Client: The target is a DUF3168 domain-containing protein from Comamonadaceae: MTLEVLMVTVLKPLVEGRVFPDVAPEASPLPRLVYQQVGGRALSFVGNELPDLENARMQIAAWARTRAEAKTLIKQAEAALIQAGALQVEPAGASISHFEEDTGLYGSYQDFSIWSDR

The starting design is a 68-residue minibinder: SEDEEAERQANELLRKVKRDPKRYKRMLKGMSDKAFEFFMEKVKEKGKVSDKTIEFFRKKLKAFLASQ

A model of the two together, with the target as the first chain:
């Protein structure tokens, strides 16, 4: 499985499958998670006798009706990712909060550095 | 002995790194300690080697990369 597929598999139970790449459809139910790869290492390994690893910097946004719900969800996402044995995950950068006036929704954003066996 | 076999296996793993040392140095240099231990765990799984082999390999790999 790819890094993205593993990450999505870990996250889906938190939001009844509402995990979306890049953007969610406008009418998407809440709560939901949206993710975007914002960096990573494109490393190519020769000789497949040792593991090949892949790294991505993933920005994950938790969207909810209240600020507290969004913050709780991003913390749950962090915990689930860190506890998943197939991935090595560390928070990267500061967590930020956002309110979207057009929808009245709260987002909590957190970047993660994620390693997986390719 | 068990230690001798583990060290022999660790030397074999290090030999694989030495086939492309610049690439492995680039990959490993930027890793946090936790990411490095994740790599060690994957080496153990793929090579089906003992914890003792991994301990020898860790020491040998760190010494090798420091010498580069």
């Amino acid at each position: 499985m790819t890094l993205e597929v593993l990450m999505v598999t870990v996250l889906k139970p938190l939001v009844e499958g509402r995990v979306f790449p890049d953007v969610a459809p406008e009418a998407s139910p809440l709560p939901r998670l949206v993710y975007q790869q914002v960096g990573g290492r494109a490393l190519s390994f020769v000789g497949n006798e040792l593991p090949d690893l892949e790294n991505a910097r993933m920005q994950i946004a938790a969207w909810a009706r209240t600020r507290a719900e969004a913050k709780t969800l991003i913390k749950q996402a962090e915990a689930a990712l860190i506890q998943a044995g197939a991935l090595q995950v560390e928070p990267a950068g500061a967590s930020i909060s956002h309110f979207e006036e057009d929808t009245g929704l709260y987002g909590s954003y957190q970047d993660f550095s994620i390693w997986s066996d390719r | 002995s068990e230690d001798e076999e583990a060290e022999r296996q660790a030397n074999e793993l290090l030999r694989k790194v030495k086939r492309d040392p610049k690439r492995y140095k680039r990959m490993l240099k930027g890793m946090s300690d936790k990411a490095f231990e994740f790599f060690m765990e994957k080496v153990k799984e793929k090579g089906k080697v003992s914890d003792k082999t991994i301990e020898f390999f860790r020491k040998k790999l760190k010494a090798f990369l420091a010498s580069q």

How does it sit?

Consultant: All structures and binding effects here are computed, and none has been tested experimentally. The binder's third helix lays Ala35, Phe38, Phe39 and Val43 across a largely nonpolar target surface that includes Leu50, Pro51, Leu53 and Trp115. Its second helix meets the target's Leu43 and Phe45, while Lys16 and Arg19 in its first form salt bridges to the target's Glu49.

Client: What do the binder mutations K16L and M27E do?

Consultant: The modelled interaction gets much weaker, with no reliable pose. Lys16 loses its charge, while Met27, which rests on the target's Leu43 and Phe45, becomes acidic. Burying a carboxylate there is plausibly costly, though the pair cannot be separated.

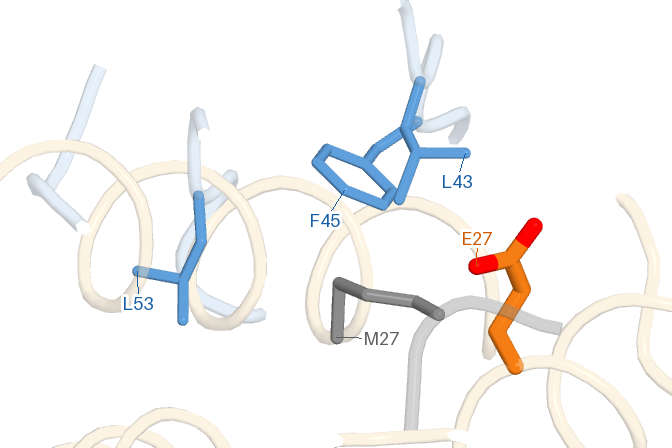
M27E overlaid on the earlier pose near the target's Leu43, Phe45 and Leu53, with the old side chain gray, the new orange and target residues blue. These views use one predicted model apiece and draw its polar contacts as dashes; only those that persist from model to model count as bonds in the text.

Client: And G30K with F38E?

Consultant: This candidate is far less likely to bind, by the model, and finds no convincing placement. Gly30's backbone originally hydrogen-bonds to the target's Arg41, and Phe38 nestles among its Leu53, Leu87 and Trp115. Glutamate probably suits that greasy site poorly, and lysine may repel Arg41.

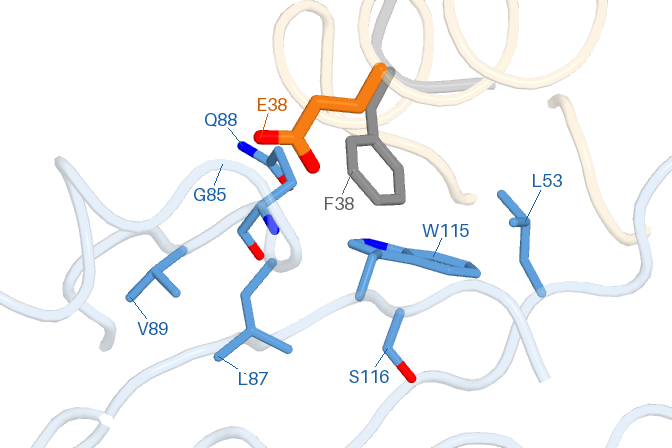
F38E overlaid on the earlier pose near the target's Leu53, Leu87 and Trp115.

Client: How about V17A and R19L?

Consultant: They are predicted to diminish binding sharply. Position 17 stays peripheral, but Leu19 cannot replace arginine's salt bridge to the target's Glu49. The binder's second helix also rearranges its contacts, with Arg23 losing its hydrogen bond to the target's Ser44 backbone.

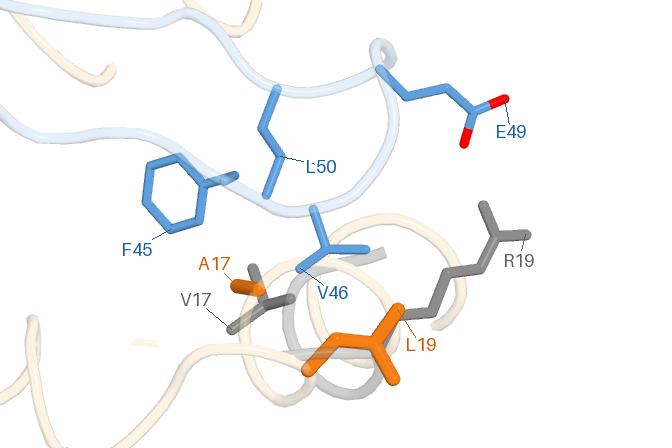
V17A and R19L beside the target's Phe45, Val46, Glu49 and Leu50.

Client: What happens with L13Q and R23Y?

Consultant: The predicted effect is strongly negative. Position 13 only grazes the target either way. Tyr23 lacks arginine's hydrogen bond to the target's Ser44 and its packing against Phe45 and Val46, suggesting that a long, flexible donor fits this edge better.

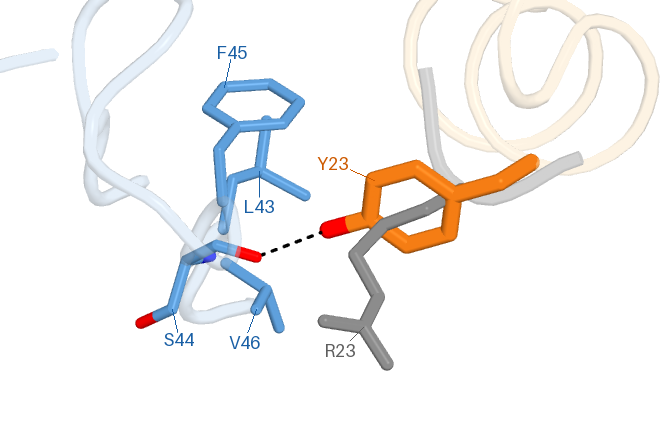
R23Y beside the target's Ser44, Phe45 and Val46.

Client: And R23L with V43I?

Consultant: These are expected to hurt. Leu23 still touches the target's Phe45 but cannot hydrogen-bond to Ser44. Ile43 keeps valine's contact with the target's Pro51 and loses Leu50, so extra bulk brings no extra packing.

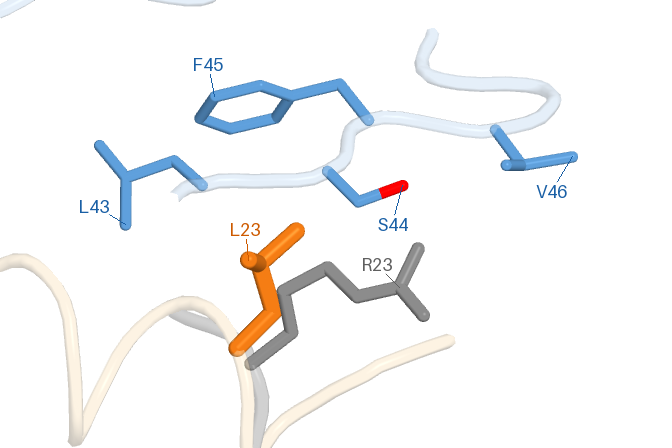
R23L beside the target's Ser44, Phe45 and Val46.

Client: What about S32D and K46S?

Consultant: Predicted binding diminishes greatly, leaving no dependable pose. Aspartate replaces a serine hydrogen-bonded to the target's Glu90, probably bringing like charges together. Ser46 is likely too short to match lysine's reach to the backbone of the target's Asn48 and Leu50.

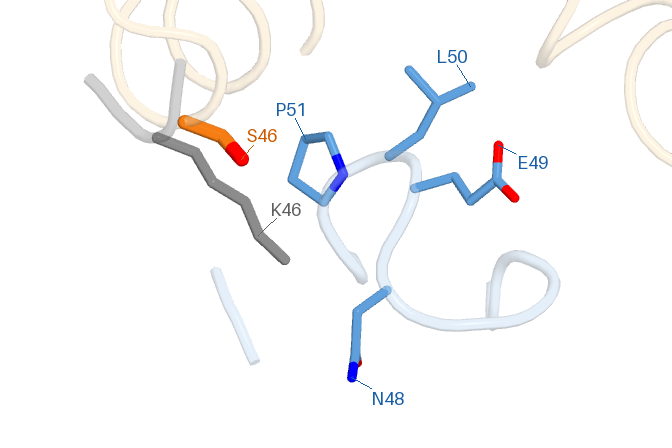
K46S by the target's loop from Asn48 to Pro51.

Client: How do Y24R and V43N fare?

Consultant: The modelled interaction becomes far weaker, and its geometry is uncertain. Tyr24 and Val43 both lean on the target's Leu50, so polar replacements may leave that leucine poorly covered.

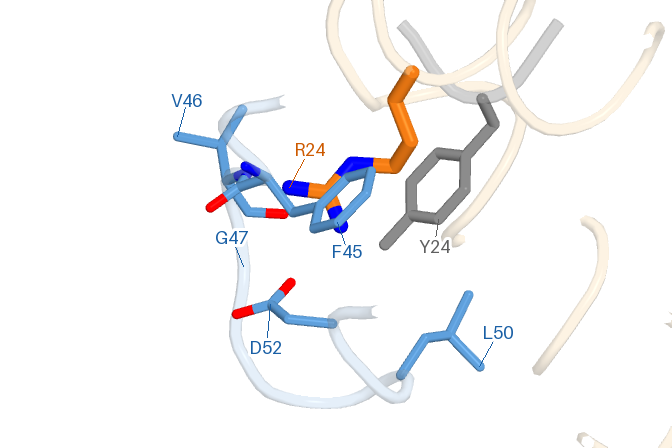
Y24R overlaid on the earlier pose near the target's Phe45, Val46 and Leu50.

Client: And Y24I with M27I?

Consultant: They are predicted to boost binding, making this the best design so far, and both carry forward. Position 24 moves from the target's Leu50 to its Leu43 and Phe45, while position 27 keeps Leu43 and trades Phe45 for Arg41. The binder's Phe39 now reaches Leu43 and Phe45 too. A snugger nonpolar cluster may outweigh the hydrogen bond lost between the binder's Lys46 and the target's Leu50.

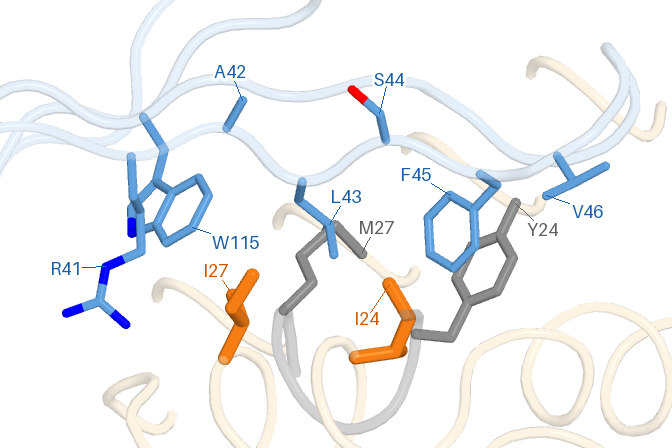
Y24I and M27I around the target's Arg41, Leu43 and Phe45.

Client: On that design, what do A35Y and F39Y do?

Consultant: They are expected to hurt badly, and no clear pose emerges. Ala35 sits against the target's Trp115, where tyrosine may not fit. Phe39 lies among the target's Leu43, Phe45, Pro51 and Leu53, where an added hydroxyl could lack a partner.

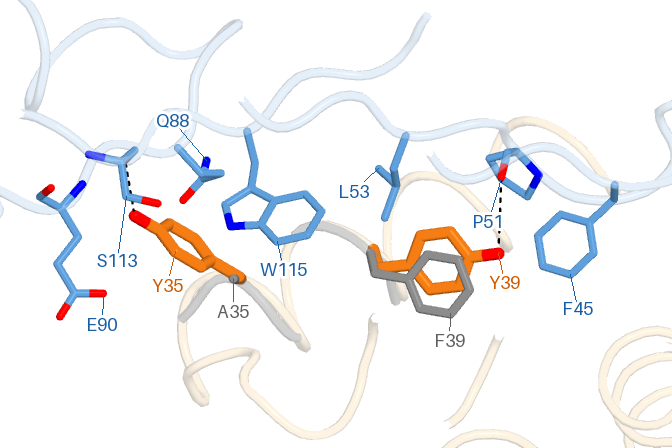
A35Y and F39Y near the target's Phe45, Pro51, Leu53 and Trp115.

Client: And I24V with F38Q?

Consultant: By the model, binding is much less likely, with no trustworthy arrangement. Valine shortens the side chain touching the target's Leu43 and Phe45, and glutamine removes the ring against its Leu53 and Trp115. Both presumably cost nonpolar contact.

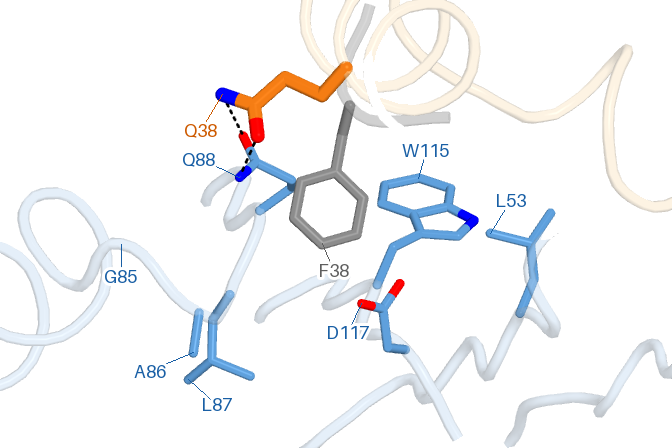
F38Q near the target's Leu53, Gln88 and Trp115.

Client: What about S32K and A35T?

Consultant: Their predicted effect is very negative. Lys32 touches the target's Glu90 without serine's hydrogen bond. Thr35 supplies one instead, keeps Trp115 and adds Gln88, while the binder's Arg23 lets go of the target's Ser44. These exchanges don't readily explain so large a drop.

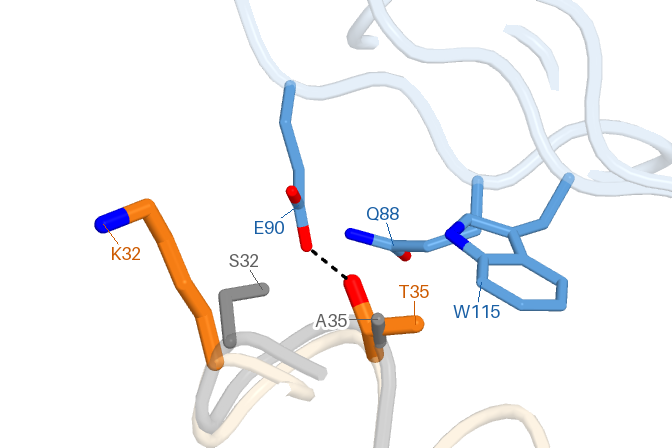
S32K and A35T beside the target's Gln88, Glu90 and Trp115.

Client: How about K16I and F39D?

Consultant: The modelled interaction weakens greatly and has no settled pose. Ile16 cannot form lysine's salt bridge with the target's Glu49. Asp39 puts a charge where phenylalanine fills the hydrophobic patch around the target's Phe45 and Leu53, which seems the harsher change.

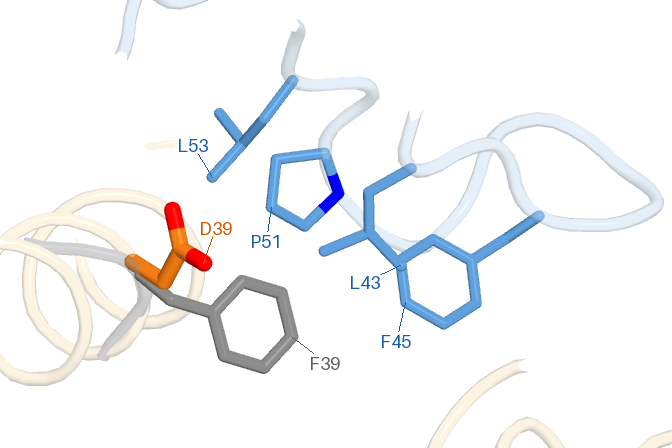
F39D overlaid on the earlier pose among the target's Leu43, Phe45, Pro51 and Leu53.

Client: And K34H with V43M?

Consultant: This candidate is predicted to diminish binding markedly. His34 gains a hydrogen bond to the target's Glu90, which lysine only brushes. Met43 keeps valine's partners, the target's Leu50 and Pro51, but the binder's Phe39 loses Pro51, perhaps crowded by the longer side chain.

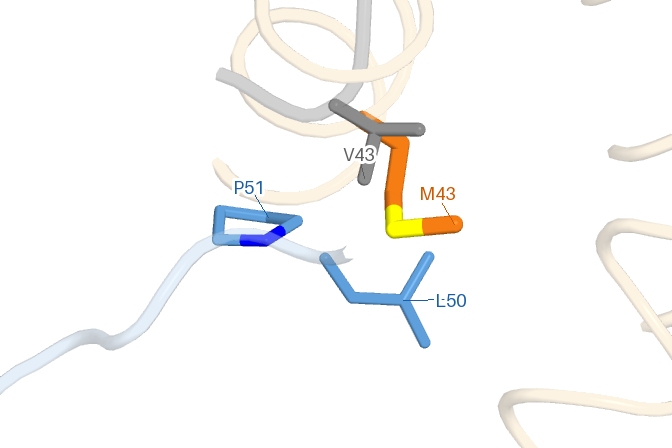
V43M against the target's Leu50 and Pro51.

Client: What do K16R and V17K do?

Consultant: They are expected to hurt considerably. Arg16 preserves the salt bridge to the target's Glu49 but no longer covers Leu50, and position 17 remains marginal. The binder's Lys42 also loses a salt bridge to the target's Asp117. Keeping the charge at position 16 appears insufficient here.

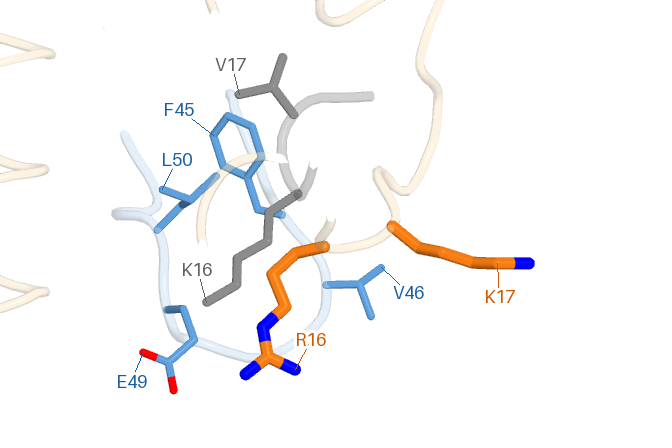
K16R and V17K near the target's Val46, Glu49 and Leu50.

Client: And K16L with D20E?

Consultant: The modelled interaction gets stronger, so both mutations join the best design so far. Leu16 still lies against the target's Glu49 and Leu50, without the salt bridge. Asp20 has no steady contact, whereas the longer Glu20 reaches the target's Phe45 and Val46 and hydrogen-bonds to the latter's backbone. Neither earns the credit alone, but the result suggests that M27E drives the earlier drop involving K16L.

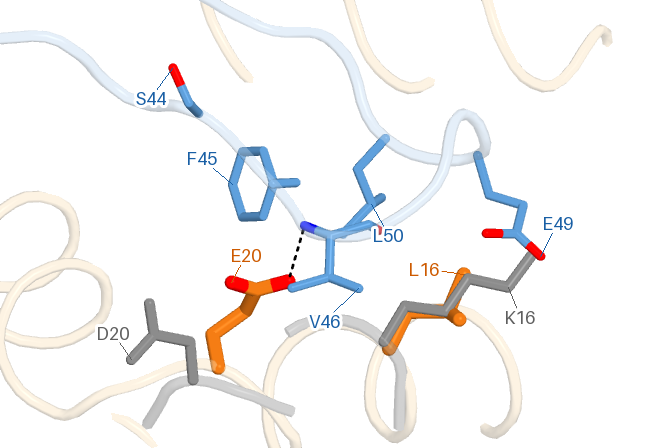
K16L and D20E beside the target's Phe45, Val46, Glu49 and Leu50.

Client: From there, what about K34G and F38H?

Consultant: The predicted effect is heavily negative. Position 34 hardly touches the target, though glycine may destabilize the helix. His38 keeps the target's Gln88 and hydrogen-bonds to Asp117, but gives up phenylalanine's packing on Leu53, Trp115 and Ser116, probably a poor exchange.

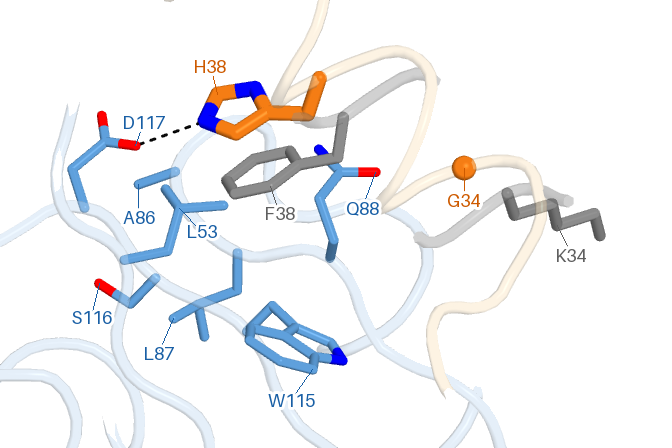
K34G and F38H near the target's Leu53, Gln88, Trp115 and Asp117.

Client: Which design comes out best overall?

Consultant: The one carrying K16L, D20E, Y24I and M27I, which the model finds far more likely to bind than the start, with a confidently predicted interface.

Its sequence is: SEDEEAERQANELLRLVKREPKRIKRILKGMSDKAFEFFMEKVKEKGKVSDKTIEFFRKKLKAFLASQ

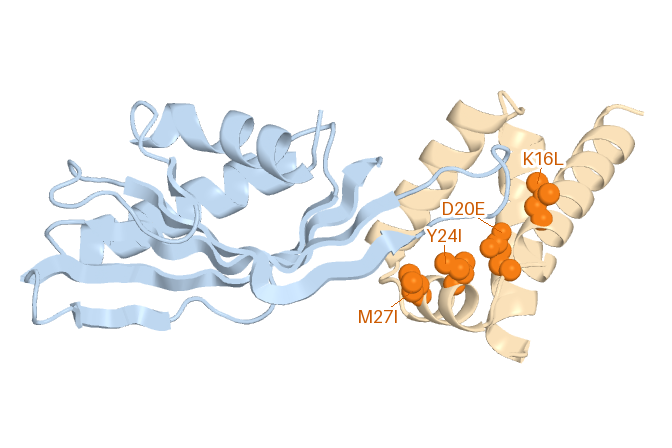
The whole final complex, with the target pale blue, the binder pale orange and side chains that differ from the start as orange spheres.

Client: So what does this target want from a binder?

Consultant: The predictions favor a closely fitted nonpolar center. The binder's Phe38 covers the target's Leu53 and Trp115, while its Ile24, Ile27, Leu28 and Phe39 gather around the target's Leu43 and Phe45. Small side chains seem best at 35 and 43: alanine against the target's Trp115, and valine against its Leu50 and Pro51. Leucine at 16 can cover Leu50 as well.

At the rim, they favor polar groups with the right reach. The binder's Arg19, Ser32 and Lys42 pair with the target's Glu49, Glu90 and Asp117, respectively. Its Glu20 and Arg23 bond to target backbone, and its Lys46 lies along the target's loop around Leu50.

The predictions argue against charged or polar replacements in the center, extra bulk at 35 or 43, and trading nonpolar packing for a hydrogen bond. Since every candidate changes a pair of residues, each single-position preference remains an inference.